# Fitting a nanobody to the odorant binding protein OBPu1

Aromatic and aliphatic side chains lie among charged and polar groups at this site on OBPu1, an odorant binding protein from Rhynchophorus ferrugineus. A binder has to cover such a patchwork of helix and loop without burying polar atoms that have no partner. Here the candidate was a 120-residue nanobody, and each variant was compared with the best design up to that point, the template. All structures and changes in binding came from computational modelling of the interface, and none was measured.

Target sequence: MNNLVVLLLYIGYFVVQADLTPQQREELFKVQVECMEETGATDDMIMSAFAGNFSDDPIFKEHLVCIGRKSGVIDDEGKYHKDLMKQGLMTFINDEDTIDQMLEKCYIEQDSIQELAYRMTKCLYNEHFGL

Starting nanobody: QVQLQESGGGLVQPGGSLRLSCAASGSTNVMILMGWYRQTPGNQRELVATITGNGRTRYADSLKGRFTISRENAENTVYLQMNSLKPEDTAIYYCKYEEVDLRFVVSDYWGQGTQVTVSS

This is the structural model for those sequences.
Amino acid sequence: MNNLVVLLLYIGYFVVQADLTPQQREELFKVQVECMEETGATDDMIMSAFAGNFSDDPIFKEHLVCIGRKSGVIDDEGKYHKDLMKQGLMTFINDEDTIDQMLEKCYIEQDSIQELAYRMTKCLYNEHFGL
Amino acid sequence: QVQLQESGGGLVQPGGSLRLSCAASGSTNVMILMGWYRQTPGNQRELVATITGNGRTRYADSLKGRFTISRENAENTVYLQMNSLKPEDTAIYYCKYEEVDLRFVVSDYWGQGTQVTVSS
Repeated sequence: MNNLVVLLLYIGYFVVQADLTPQQREELFKVQVECMEETGATDDMIMSAFAGNFSDDPIFKEHLVCIGRKSGVIDDEGKYHKDLMKQGLMTFINDEDTIDQMLEKCYIEQDSIQELAYRMTKCLYNEHFGL
Repeated sequence: QVQLQESGGGLVQPGGSLRLSCAASGSTNVMILMGWYRQTPGNQRELVATITGNGRTRYADSLKGRFTISRENAENTVYLQMNSLKPEDTAIYYCKYEEVDLRFVVSDYWGQGTQVTVSS
């Protein structure tokens, strides 16, 4: 359960969901701060991402990976667990077919987990606001 | 305490044009989405157009090509250019503004609404 909530931070879109509980917001903020401390991601990087401007600085890409690991969606081998990603997306999009289409479009293998995390996060953000 | 100032509504003949504006003031957080919704009596408020903080736009399918949303640089002001207006465009148009702070608190703000009337 806590991992599911942390996963939702990973998907950039999560920050626009108005129906989060205060407890869920607190858990996300703790993971956010913890990862900012681990990676060096700045407030400006995070706030820009909320507005849809995703920095291509390697620090921000590592931040996305950090959040993915804390949620359990990225394992120690740097592999995504697609089932956990779908579970997290179901919280905001109660339509499995739409989620499958979004993941099919946005989950494209890359040379590194950092690049995959970065590109997928941008894609998912744009697909959600495109709806 | 964000304040939304809407303007540009009014009465226009079919085929005419109007430009709505909405200015958000008092925000210290990040704007993530602004846009326009409209409502006719007895119906739910429906999407017209939105623009994100990074400039991506979205339109209701039925309005594509006639309406254009744009944003003024450096200010939280959005415009809706409405061309080739039809009687079915008659509605109250509401500005929507969404912002987020670093603690993931999302706040939605709505304008008071501006009446657009298209009649022969």

Numbering runs sequentially along each chain and follows no antibody scheme. Mutations always belong to the binder.

## V30->T/V100->A/F104->E

This variant put a hydroxyl into CDR1, and in CDR3 it trimmed a valine and swapped an aromatic ring for a carboxylate. The starting design had no reliable pose, so the old residues had no assignable partners. Carrying the three mutations, the binder was predicted to bind worse than the template. Its placement remained uncertain too. Each change reduced hydrophobic character, which may have mattered, but none could be blamed individually.

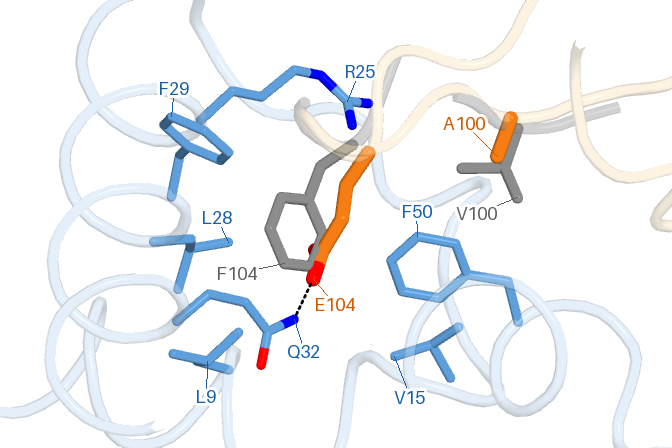
F104->E and V100->A with target L9, V15, F29 and F50; in the close-ups, old side chains are gray, new ones orange and target residues blue. The close-ups each come from a single predicted structure, whose polar contacts are dashed; a bond that most other predictions lack is treated as absent in the text.

## F104->L

Here CDR3's F104, still without known partners, was replaced by a smaller aliphatic residue. With F104->L, the modelled binder appeared to hold the target about as tightly as before. No dependable pose emerged, so the result said little about what this position needed, and the starting design remained the template.

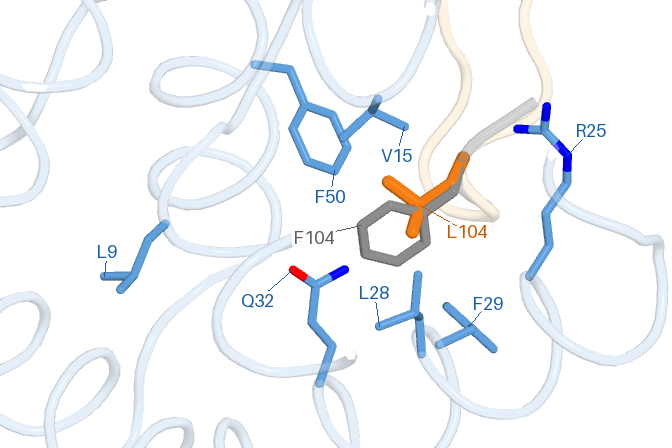
F104->L with target residues including L28, F29, Q32 and F50.

## I32->V

This mutation removed a single carbon from I32 in CDR1, whose contacts were likewise undefined. In silico, I32->V raised the expected affinity for the target. The binder now took up an interpretable pose, with V32 resting against target G12 and V16. Perhaps the shorter side chain let CDR1 settle closer while remaining hydrophobic, although there was no earlier pose for comparison. This variant became the template.

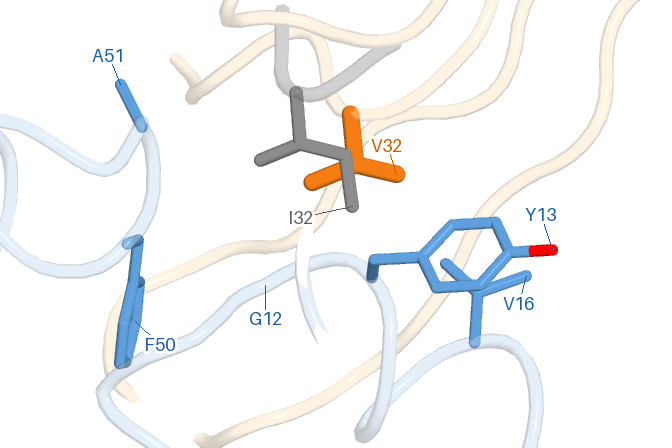
I32->V with target G12, Y13, V16, F50 and A51.

## G53->Y

G53 in CDR2 only grazed target A51, and tyrosine placed a large ring where there had been no side chain. Carrying G53->Y, the binder was predicted to bind worse than the template. The pose became uncertain again. There may have been no room for the ring, or the loop may have needed a backbone conformation that glycine adopts most easily. The glycine stayed.

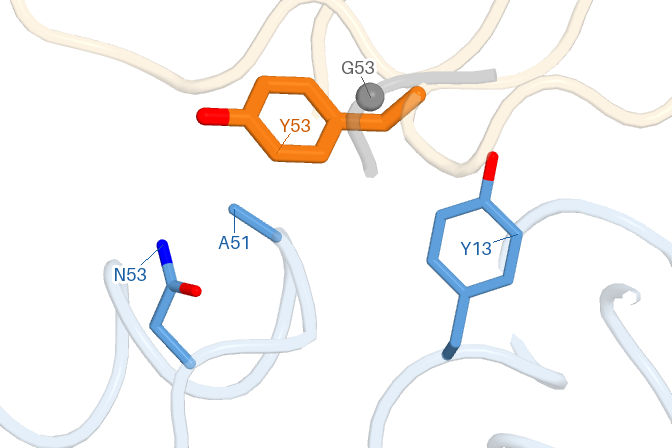
G53->Y with target Y13, A51 and N53.

## E98->L

E98 in CDR3 made only a glancing contact with target V16, and leucine removed its charge at little change in size. With E98->L, the binder appeared in the model to bind more tightly.

L98 itself merely brushed target V15, and the larger changes lay elsewhere. Binder F104 gained packing against target L8, and binder V105 against R25. Binder N54 lost its packing and hydrogen bond with target Y125, and the backbone of binder L102 lost a hydrogen bond to Q32. Taking a carboxylate away from a nonpolar neighbourhood plausibly reduced the cost of shedding water and let the loops reseat. The leucine joined V32 in the template.

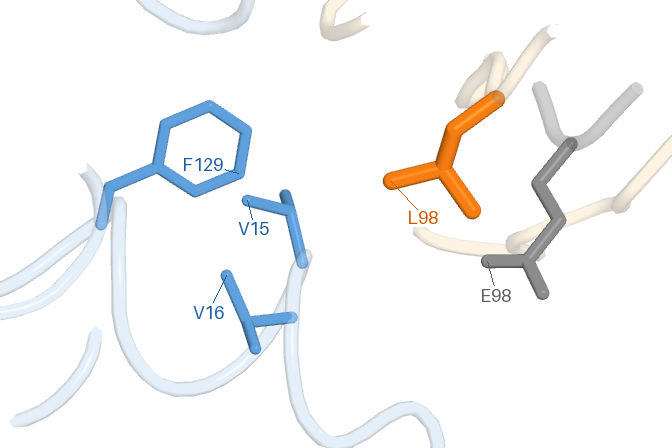
E98->L with target V15, V16 and F129.

## L102->M

L102 in CDR3 lay against D43, I46 and M47 on a target helix. Methionine offered similar bulk in a longer, unbranched chain. In silico, L102->M lowered the expected affinity. M102 made only light contact with target F29 and M47. Binder F104 and V105 lost their packing on L8 and R25, and binder R56 lost a hydrogen bond to the backbone of target N126. Leucine's compact branch may have braced the loop better in this pose, and it was retained.

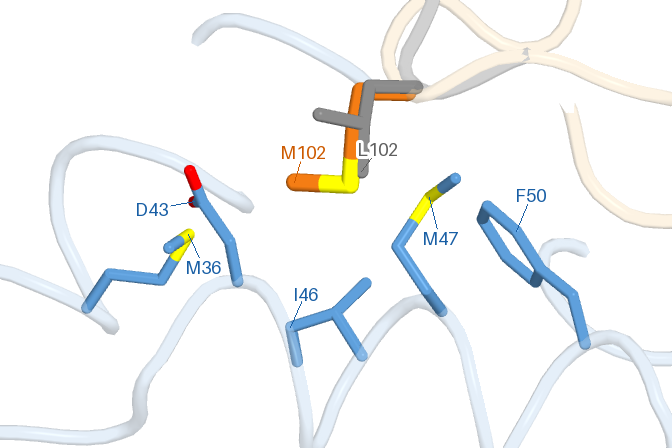
L102->M with target M36, D43, I46, M47 and F50.

## G53->E

In the current template, G53 of CDR2 lightly touched target A51 and N53. This time it received a flexible, acidic side chain. Carrying G53->E, the binder was predicted to bind far worse than the template, and it could no longer be placed with confidence. Since both an aromatic and an acid had disrupted the pose, the simplest inference was a need for glycine's small size or backbone freedom, possibly compounded here by the charge. The template was unchanged.

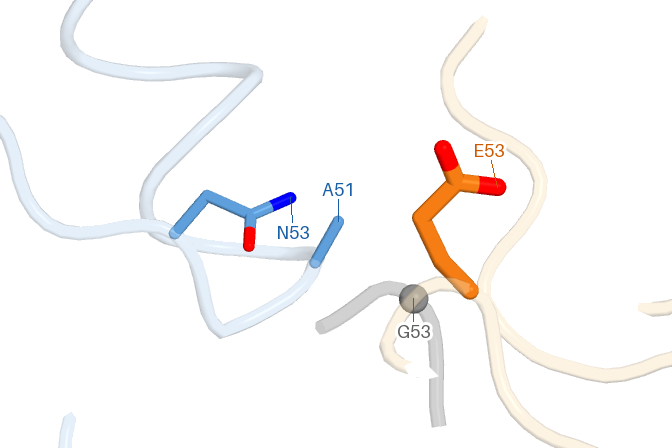
G53->E with target A51 and N53.

## L33->W

L33 in CDR1 packed against target F129, and tryptophan presented a much larger aromatic surface at that position. With L33->W, the modelled binder appeared to bind less tightly. W33 kept no consistent contact with the target. The rigid indole probably could not fit the space that leucine occupied beside F129, so the mutation was dropped.

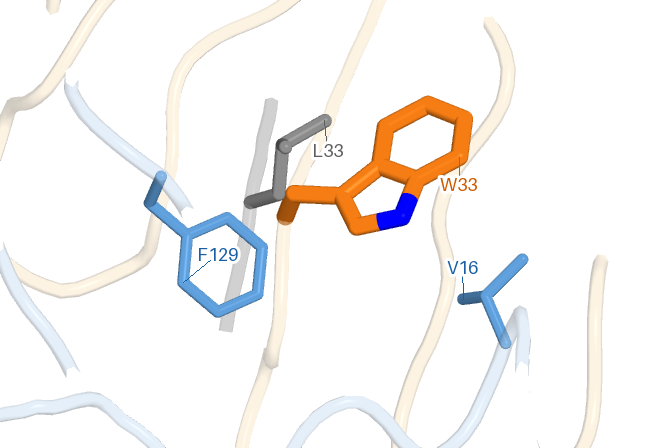
L33->W with target V16 and F129.

## F104->Y

By now CDR3's F104 had an extensive set of target neighbours: L8, F14, R25, L28, F29, Q32 and F50. Tyrosine added just a hydroxyl. In silico, F104->Y reduced the expected affinity.

The pose shifted, and Y104 packed among target F29, Q32, M36, I46, M47 and F50 while hydrogen bonding to D43. Binder V100 also reached M47. However, binder V30 lost target A51, L102 lost D43, and R56 lost its bond to the N126 backbone. The tyrosine looked well accommodated, but the move apparently cost the rest of this binder more than it returned. The template kept phenylalanine.

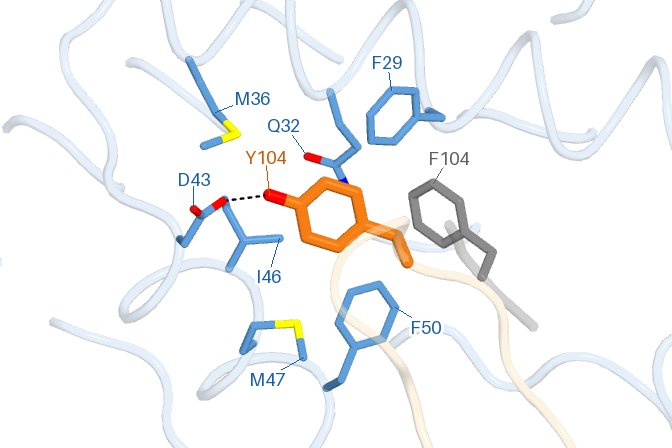
F104->Y with target F29, Q32, M36, D43, I46, M47 and F50.

## T52->I/R58->K/F104->Y

The same tyrosine was now combined with two CDR2 mutations. In the template, T52 packed on target F129, R58 lay against L131 and hydrogen bonded to its backbone, and F104 had the neighbours just described. Carrying all three mutations, the binder was predicted to bind far better than the template.

The pose shifted again. Y104 occupied the same helical pocket as in the single mutant, bonded to D43, and its backbone now also bonded to target Q17. I52 packed on target L131, while K58 lay against G130 and bonded to its backbone. Binder N54 gained packing on target A51 and N53 and a hydrogen bond to the latter. Binder V30 gave up A51, and R56 gave up its packing and backbone bond with N126.

Tyrosine alone had been unfavourable, so the gain required at least one of the CDR2 changes. A more hydrophobic residue at 52 and a shorter cation at 58 may have fitted the target's C-terminus in a way that suited the shifted pose, but their contributions were not separated. All three entered the template.

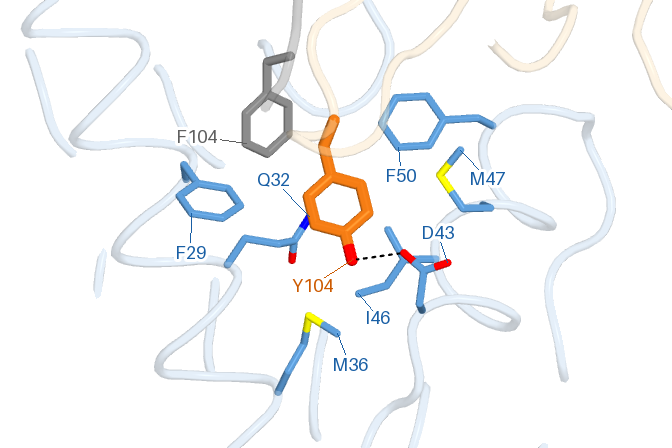
F104->Y, from the triple mutant, with target F29, Q32, M36, D43, I46, M47 and F50.

## R103->S

R103 in CDR3 formed a salt bridge with target E26 and packed against F29. Serine removed both its charge and most of its length. With R103->S, the binder appeared in the model to bind less tightly. S103 still touched F29, but the salt bridge was gone, which pointed to the ion pair as the likely loss. Arginine was kept.

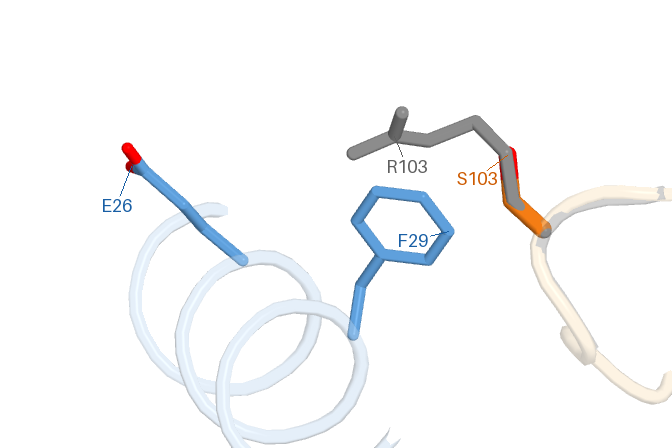
R103->S with target E26 and F29.

## N54->K/L98->I/L102->F

N54 in CDR2 nestled against target A51, G52 and N53, with a main-chain hydrogen bond to A51 and further bonds to the G52 backbone and to N53. In CDR3, L98 packed on target V16 and F129, while L102 now only skimmed F29. In silico, the three mutations sharply lowered the expected affinity.

K54 retained just a faint contact with N53, I98 kept F129 but lost V16, and F102 remained at the margin of F29. Binder R56 picked up a bond to the G52 backbone, evidently not enough to compensate. Loss of the asparagine's network was the most conspicuous suspect, although the variant did not isolate it. None of these changes was kept.

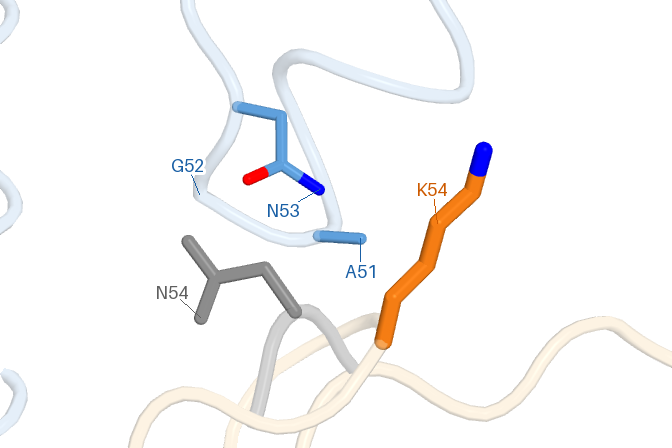
N54->K with target A51, G52 and N53.

## V32->L/L102->F/Y104->W

This variant enlarged three side chains. V32 in CDR1 packed on target F50 and F129, L102 grazed F29, and Y104 filled the helical pocket and bonded to D43. Carrying these mutations, the binder was predicted to bind far worse than the template.

L32 kept F50 but lost F129, and F102 had no lasting contact. W104 preserved the backbone bond to Q17 and most of the pocket contacts, and it reached target V33, but it lost M47 and the bond to D43. The added bulk may have spoiled a close fit, with the missing hydroxyl a further possible cost. The template stood.

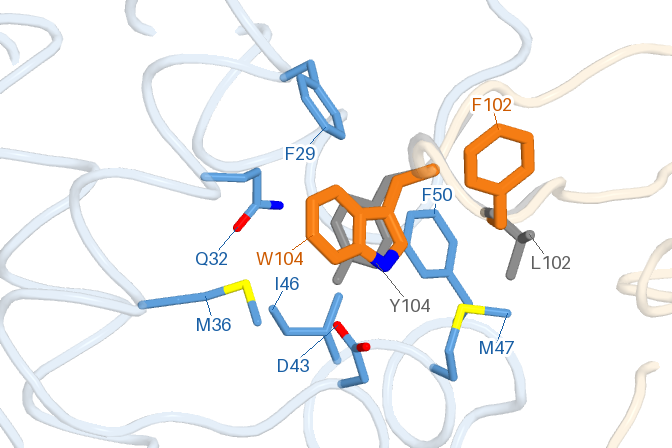
Y104->W and L102->F with target F29, Q32, M36, D43, I46, M47 and F50.

## V30->T/K58->R/L98->M

V30 in CDR1 packed on target M47, K58 in CDR2 held G130, and L98 in CDR3 spanned V16 and F129. With V30->T/K58->R/L98->M, the modelled binder appeared to bind less tightly.

R58 reproduced lysine's packing and backbone bond at G130, so the contacts gave no reason to blame it. T30 drew back to a slight touch on M47, and M98 lost V16, as isoleucine had. Binder V106 also lost its main-chain hydrogen bond with target Q17. A looser hold on that target loop and poorer packing on M47 could both have contributed, and the variant was set aside.

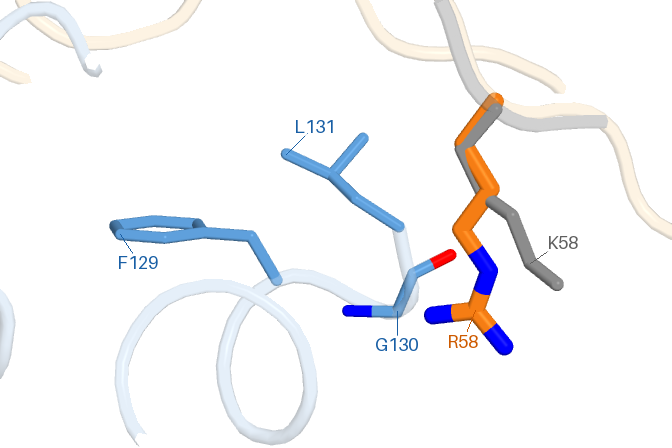
K58->R with target F129, G130 and L131.

## D108->S

D108 in CDR3 rested against target V16, and serine made it shorter and neutral. In silico, D108->S lowered the expected affinity. S108 made no persistent contact with the target. Aspartate had shown no salt bridge to the target, so its value may have lain in that modest packing or in shaping CDR3. It stayed in place.

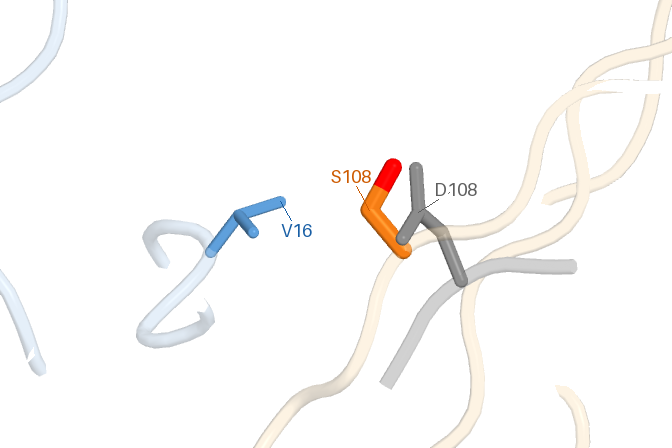
D108->S with target V16.

## The resulting design

The best design carried I32->V/T52->I/R58->K/E98->L/F104->Y. It was predicted to bind far better than the starting nanobody, although its modelled interface was only moderately certain.

Final nanobody: QVQLQESGGGLVQPGGSLRLSCAASGSTNVMVLMGWYRQTPGNQRELVATIIGNGRTKYADSLKGRFTISRENAENTVYLQMNSLKPEDTAIYYCKYLEVDLRYVVSDYWGQGTQVTVSS

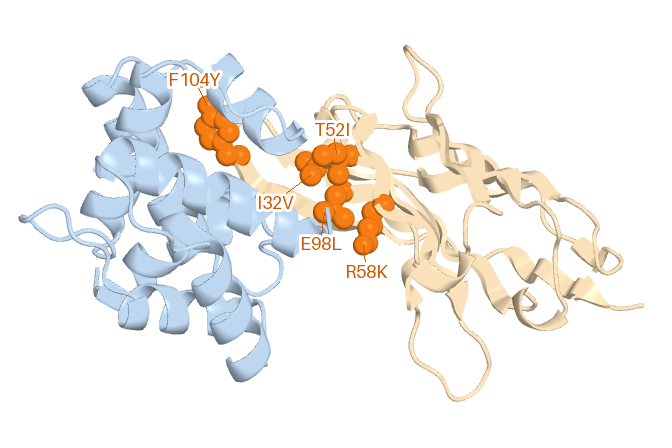
The whole final complex, with the target pale blue, the binder pale orange and side chains that differ from the start shown as orange spheres.

## What the predictions favored at this site

The modelled interface centred on binder Y104, with its ring among target F29, Q32, M36, I46, M47 and F50 and a hydrogen bond to D43. Tyrosine was favored only in the company of I52 and K58, which met target L131 and G130. Around it, the predictions favored modest aliphatic residues: binder V32 on F50 and F129, L33 on F129, L98 on V16 and F129, and V30 and V100 on M47.

Polar contacts completed the fit. Binder R103 supplied a long cation for target E26, N54 a compact amide for the A51 to N53 segment, and R56 a hydrogen bond to N126. The backbones of Y104 and V106 held target Q17, and aspartate was preferred to serine at binder position 108.

Single mutations argued against tyrosine or glutamate in place of G53, tryptophan at 33, glutamate at 98, serine at 103 and, in the earlier pose, methionine at 102. Combined mutations cast less specific doubt on replacing N54 or enlarging V32 and Y104. Overall, the predictions favored closely fitted hydrophobic side chains and well-paired polar groups over added bulk.